# Nanobody mutations at the surface of a GmrSD domain

The target was the GmrSD restriction endonucleases C-terminal domain-containing protein from Alphaproteobacteria.

Target sequence: MTVRLIILLSIVCSGPAGAHGGGLNSDGCHNELKKGNYHCHRNSDTPDTESRDKPLRHTPYWRDLYSYRSYPTNISTGFYTDMKCPTNIDHVVSLKDAHESGGFNWSSSKRTRFANDKSNHVPSCRVINSSKGSSTPKDFFRKSSDGRGMDYEIKDRCAYVEIYFKVKKKYNLSFTNNAPEVFAQCGIALK

Starting nanobody, numbered sequentially like the target: QVQLVESGGGLVQAGGSLRLSCAASGSISSIIDTGWYRQAPGKQRELVATIEIGGDTYYADSVKGRFTISRDNAKNTVYLQMNSLKPEDTAVYYCRHIPIGRGGLGRYWGQGTQVTVSS

Here is the predicted structure of the unmutated complex.
Amino acid sequence: MTVRLIILLSIVCSGPAGAHGGGLNSDGCHNELKKGNYHCHRNSDTPDTESRDKPLRHTPYWRDLYSYRSYPTNISTGFYTDMKCPTNIDHVVSLKDAHESGGFNWSSSKRTRFANDKSNHVPSCRVINSSKGSSTPKDFFRKSSDGRGMDYEIKDRCAYVEIYFKVKKKYNLSFTNNAPEVFAQCGIALK
Amino acid sequence: QVQLVESGGGLVQAGGSLRLSCAASGSISSIIDTGWYRQAPGKQRELVATIEIGGDTYYADSVKGRFTISRDNAKNTVYLQMNSLKPEDTAVYYCRHIPIGRGGLGRYWGQGTQVTVSS
Repeated sequence: MTVRLIILLSIVCSGPAGAHGGGLNSDGCHNELKKGNYHCHRNSDTPDTESRDKPLRHTPYWRDLYSYRSYPTNISTGFYTDMKCPTNIDHVVSLKDAHESGGFNWSSSKRTRFANDKSNHVPSCRVINSSKGSSTPKDFFRKSSDGRGMDYEIKDRCAYVEIYFKVKKKYNLSFTNNAPEVFAQCGIALK
Repeated sequence: QVQLVESGGGLVQAGGSLRLSCAASGSISSIIDTGWYRQAPGKQRELVATIEIGGDTYYADSVKGRFTISRDNAKNTVYLQMNSLKPEDTAVYYCRHIPIGRGGLGRYWGQGTQVTVSS
């Protein structure tokens, strides 16, 4: 018997019941794509139901695990800069950051709740949002990953840091990949 | 644009209470978060409590259970009720608004109100 971790184990089925498939071991797990690795499927259900993933499994991040429903911002000046621009919604704690900080343990319903929690949403210039990506505060304040210098001047860094901190506390997420000095400059002690 | 005025500071004995007010002039409908910070002499400013537009609150561990933040939308005012005050609560207290779409305009700070707690 070969065991393999599944990138996406248990897909939440919001569609037809006929999407189920695949063979499973006694706990719904088996090797499928590569020898010597472990992955899990539930007996009777397809991997398209994320709610079937067991807690404490390290599920790789996929954006589709977080059922985010976008909405118009109706505002022409983003949160991070003074410039007028087309805006969309930025997740202040990105979905990937949340996932890697503890969201890999969440149920599908908690992932959906996080993605749609407006306390983690700010309007952002689309170009700023794209440049930020999944960065933590330290990385977002640095030059872009391509080394071309600062892409943009972030005007009120501490407003951003405060929201980021509060969201992570609200969801009991780890600060392991964060630099404490970035928060201390904003009056926030990481413990 | 929006002006913030803190009031309610003063001198109080340890164990006493004070209520701070942060009154805003102008519209606050675009504010997503309001917070109280404090700064003791020679120390860095620290976050004390916040209230979001939806009513959710946050408290620093050092004040949890003793301080309560609240909001009166009709008066455009946020309050910080401070009970069981300790000498280590002595600081200048600042109010701050965080606007939703005015990036880089975190200038919505008040001028501060002094709180002094004597033992």

All structures, and every gain, loss or tie in binding, were computational estimates rather than measurements.

## The CDRs and the target's E162–K166 face

With D33S in CDR1, predicted binding improved. D33 had formed a salt bridge with target K166, but sat close to the like charge of target E162. Serine hydrogen-bonded to both, so a small neutral hydroxyl probably suited these mixed charges better. This mutant became the parent sequence.

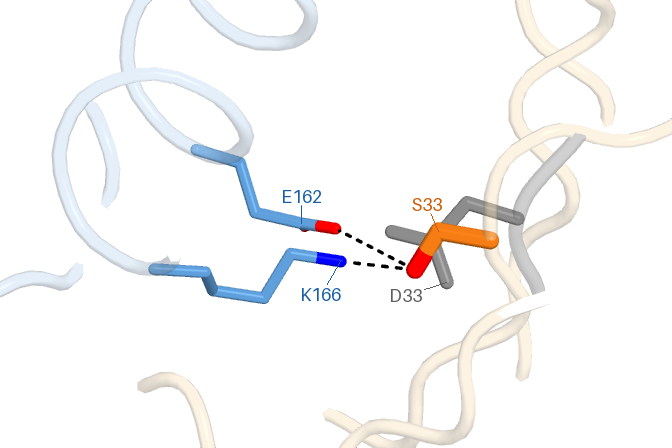
D33S beside target E162 and K166, with the old side chain gray, the new one orange and target residues blue. Each close-up shows one of several predicted models, with close polar atoms joined by dashes; the description keeps to bonds found in a majority of the models.

Swapping in I98L in CDR3 left a much weaker predicted binder. I98 had packed against target F79, A159 and E162, whereas the mutant had no reliable pose. Leucine is similarly sized and hydrophobic, which suggested that isoleucine's branching mattered.

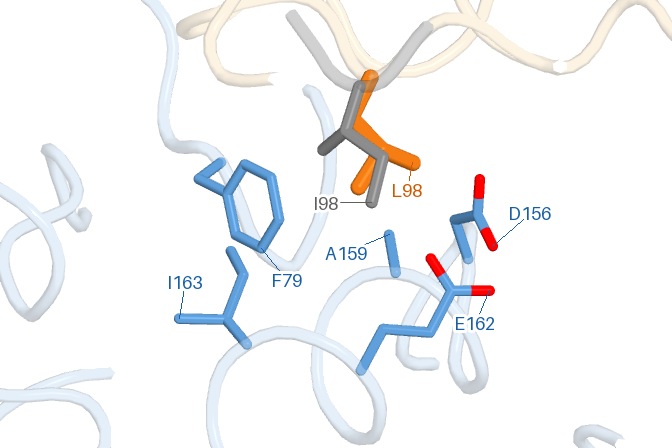
I98L with target F79, D156, A159, E162 and I163.

Carrying E52R in CDR2, the nanobody formed a far weaker modelled interaction than the parent sequence. E52 had only grazed target S119, K166 and K170. Arginine paired with target E162 in a different pose, perhaps because a positive charge was unwelcome beside the two lysines.

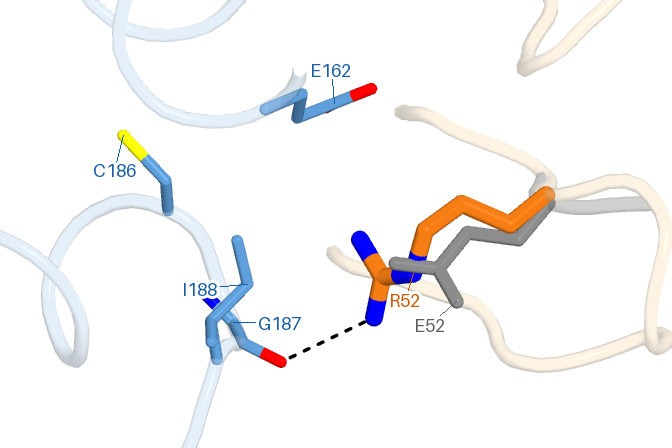
E52R with target E162, C186, G187 and I188, the parent overlaid on the mutant's pose.

For I32V/I98Y/R107Y, predicted binding fell sharply, and no dependable pose emerged. In CDR1, I32 had packed on target F79 and I163, while in CDR3, R107 had formed a salt bridge with target D156. The mutant shortened the first, removed the second's charge and put a bulky ring at position 98, so no single mutation could be blamed.

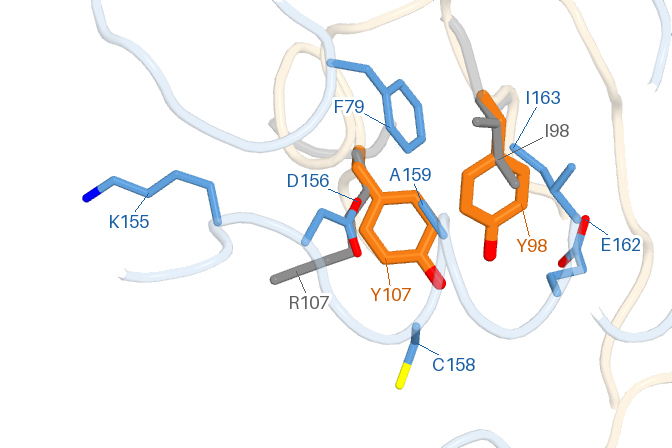
I98Y and R107Y on the parent's pose, with target F79, K155, D156, C158, A159, E162 and I163.

## CDR3 and CDR2 near the target's aromatic residues

Introducing G101R in CDR3 gave an about equally good predicted binder. Glycine had brushed target I75, T77, G78, F79 and P123; arginine brushed only I75. New contacts elsewhere, including a salt bridge from nanobody D61 to target K191, brought no net benefit, and the parent sequence was kept.

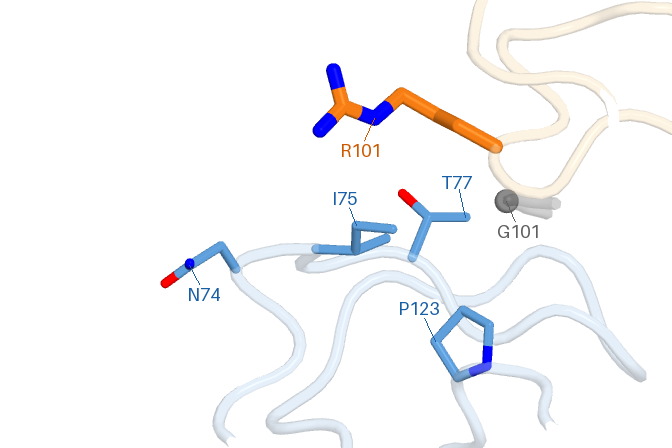
G101R with target N74, I75, T77 and P123.

With Y58N in CDR2, the computed interaction was far weaker than that of the parent sequence. Y58 had rested against target F165, and the mutant could not be placed with confidence. A small polar amide probably could not replace the ring's broad packing surface.

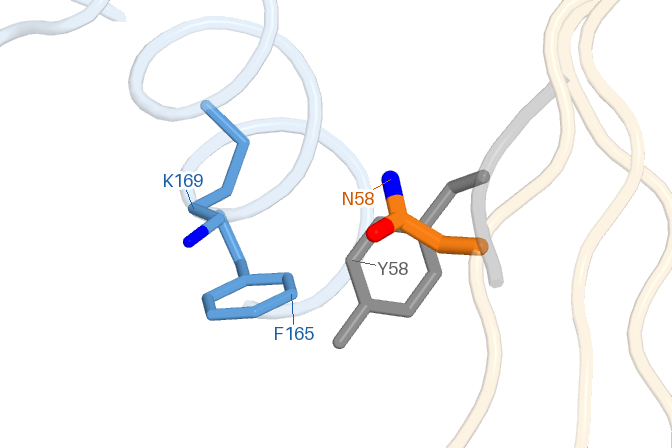
Y58N with target F165 and K169.

## CDR1 and its neighbors around target S119 and I163

When it came to I32Y/T50D/I98W, predicted binding became much worse. Y32 traded packing on target F79 and I163 for a hydrogen bond to the backbone of target S119. In CDR2, D50 turned packing on target K166 into a salt bridge, while W98 still touched target F79 and A159. However, the pose shifted, and the nanobody lost both S33 hydrogen bonds and the backbone bond from framework L47 to target G187. The larger rings may have displaced it, although neither was tested alone.

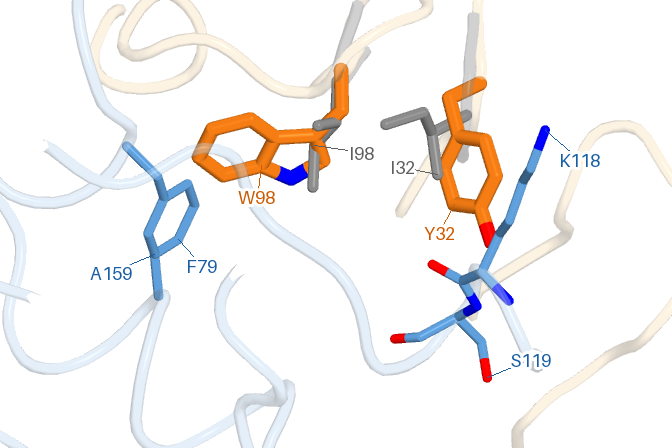
I98W and I32Y with target F79, K118, S119 and A159, the parent overlaid on the mutant's pose.

Swapping in I32L/G54N/R96N produced a stronger predicted binder. L32 kept target I163 but released F79. In CDR2, N54 lightly touched target D117, S119 and K170, where glycine had made no steady contact. In CDR3, N96 gave up arginine's salt bridge to target D156.

Elsewhere, nanobody Y37 and L47 gained packing on target E162 and T50 hydrogen-bonded to target K166, while S33 lost its bond to E162. The overall fit may have improved, but the credit could not be divided. This mutant became the parent sequence.

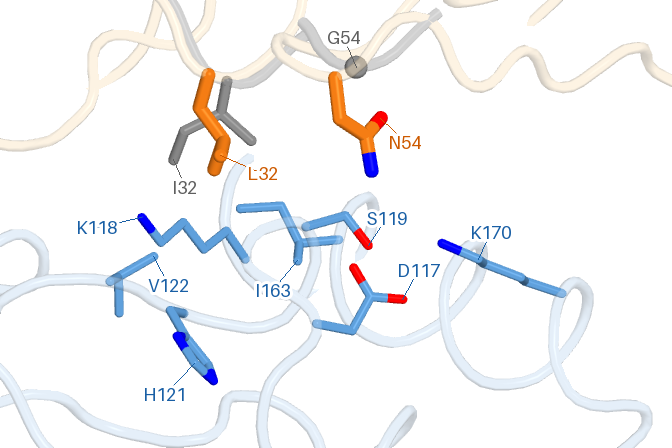
I32L and G54N with target D117, K118, S119, H121, V122, I163 and K170.

Carrying L32Y/P99A/I100T, the nanobody made a weaker predicted interaction than the parent sequence. Y32 still packed on target I163, but CDR3 lost the light touch of P99 on target F79, the packing of I98 on F79, and that of I100 on target P123. Nanobody L105 reached F79 instead. Reduced hydrophobic contact and a looser loop were plausible causes.

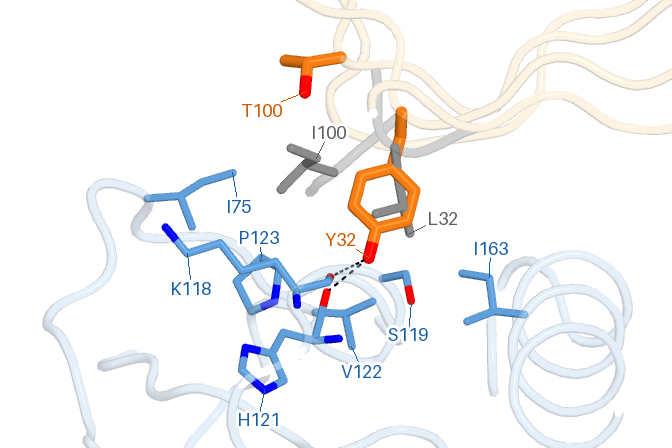
L32Y and I100T with target I75, K118, S119, H121, V122, P123 and I163.

## Positions 33 and 107, near target E162

With S33D, predicted binding dropped steeply. S33 had hydrogen-bonded to target K166, and restoring the original aspartate left no reliable pose. As in the starting design, repulsion from target E162 probably outweighed attraction to the lysine.

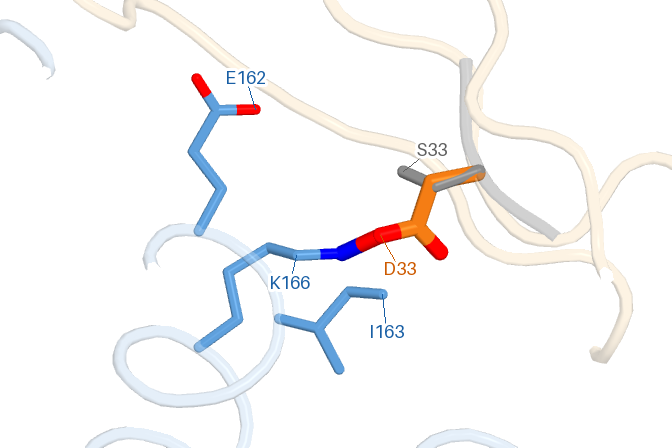
S33D with target E162, I163 and K166.

Introducing S33D/G106K/R107S made a much weaker predicted binder, without a trustworthy pose. G106 had only skimmed target D156, but R107 had packed on target D156, C158 and A159 and formed salt bridges with D156 and E162. Losing those contacts was probably costly, although S33D alone had already caused a large drop.

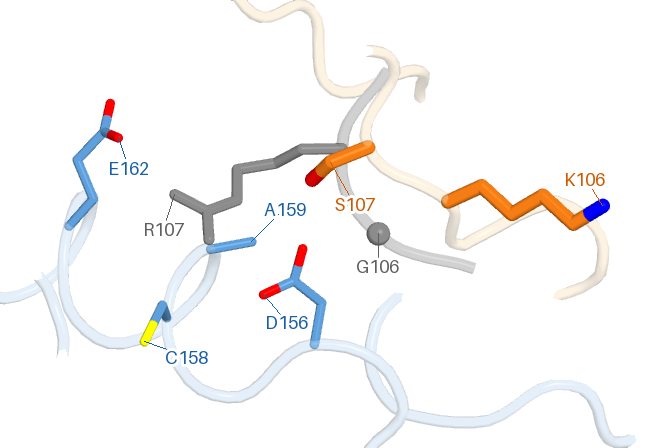
R107S and G106K on the parent's pose, with target D156, C158, A159 and E162.

With S33H, the modelled interaction was far weaker than that of the parent sequence, and the pose was uncertain. Histidine can form hydrogen bonds, but its ring may have been too large for serine's place beside target K166. Position 33 appeared to need small size as well as neutrality.

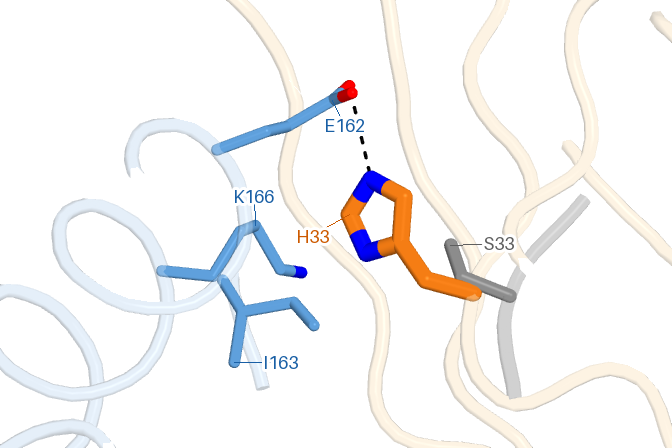
S33H with target E162, I163 and K166.

For R107K, predicted binding worsened greatly, with no convincing pose. Lysine kept the positive charge but lacked arginine's flat guanidinium group, which offers hydrogen bonds in several directions. That geometry was probably needed to engage target D156 and E162 together.

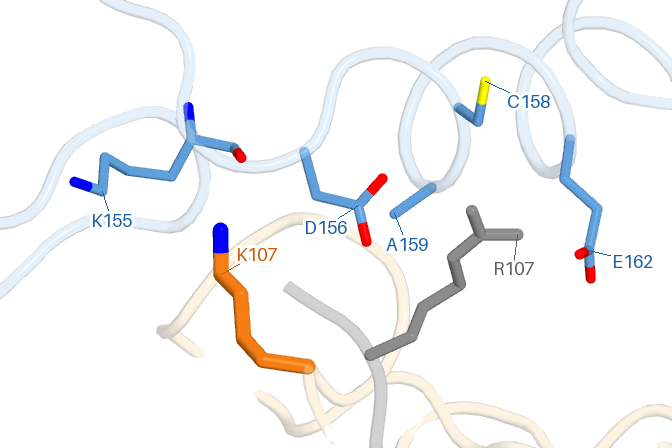
R107K on the parent's pose, with target K155, D156, C158, A159 and E162.

## The CDR3 tip and CDR2

Swapping in L105G in CDR3 left predicted binding about level. Leucine had made no steady contact, and glycine formed a backbone hydrogen bond with target F79. The contacts did not explain why this brought no gain, and the parent sequence stayed unchanged.

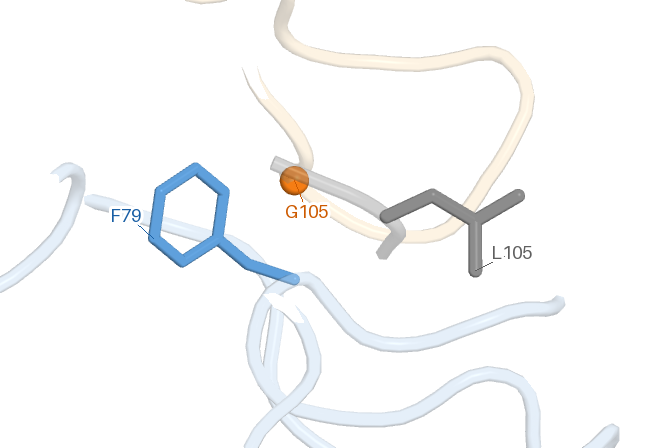
L105G with target F79, the parent overlaid on the mutant's pose.

Carrying E52D, the nanobody formed a stronger predicted interaction than the parent sequence. E52 had by then formed a salt bridge with target K166; the shorter aspartate paired with target K170 instead and packed on target S119. Nanobody L32 and I53 also reached S119, and N54 hydrogen-bonded to target D117, while T50 and Y58 lost contact with K166. The shorter acid apparently let CDR2 settle against the target's D117–S119 loop, and the mutation was kept.

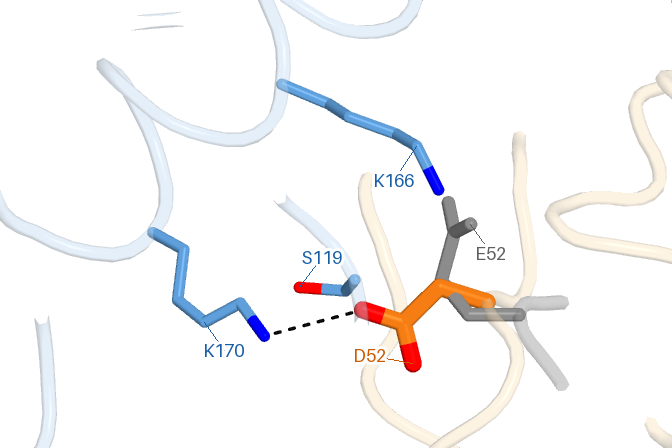
E52D with target S119, K166 and K170.

## What the target wants from a binder

The best design carried I32L/D33S/E52D/G54N/R96N. It had a confidently modelled interface and was predicted to bind far better than the starting nanobody.

Final sequence: QVQLVESGGGLVQAGGSLRLSCAASGSISSILSTGWYRQAPGKQRELVATIDINGDTYYADSVKGRFTISRDNAKNTVYLQMNSLKPEDTAVYYCNHIPIGRGGLGRYWGQGTQVTVSS

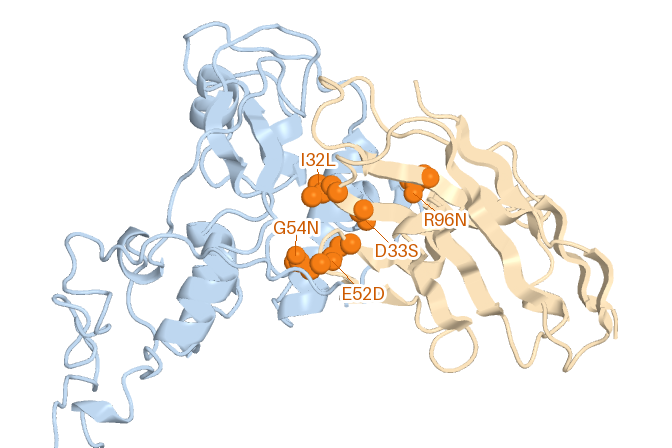
The final complex, with the target pale blue, the nanobody pale orange and side chains that differ from the start as orange spheres.

The predictions favored a close fit to the target's helical face from C158 to K170. They preferred a small neutral hydroxyl at nanobody position 33 for target K166, and a short acid at 52, which joined nanobody D56 in pairing with target K170. They also favored isoleucine at 98 against target F79, A159, E162 and I163, tyrosine at 58 against target F165, and arginine at 107 for target D156 and E162.

Nanobody L32, N54 and I100 supplied supporting contacts, although none was tested alone. The framework contributed through Y37, Q44 and L47, and the CDR3 glycines G103 and G104 made backbone hydrogen bonds to the target's G78–D82 loop. Nanobody positions 101 and 105 tolerated the mutations tried.

The predictions argued against an acid or a bulky ring at nanobody position 33, a positive charge at 52, and loss of the ring at 58. Even the conservative I98L and R107K were strongly disfavored, suggesting that this target required the right side-chain shape as well as the right charge or hydrophobicity.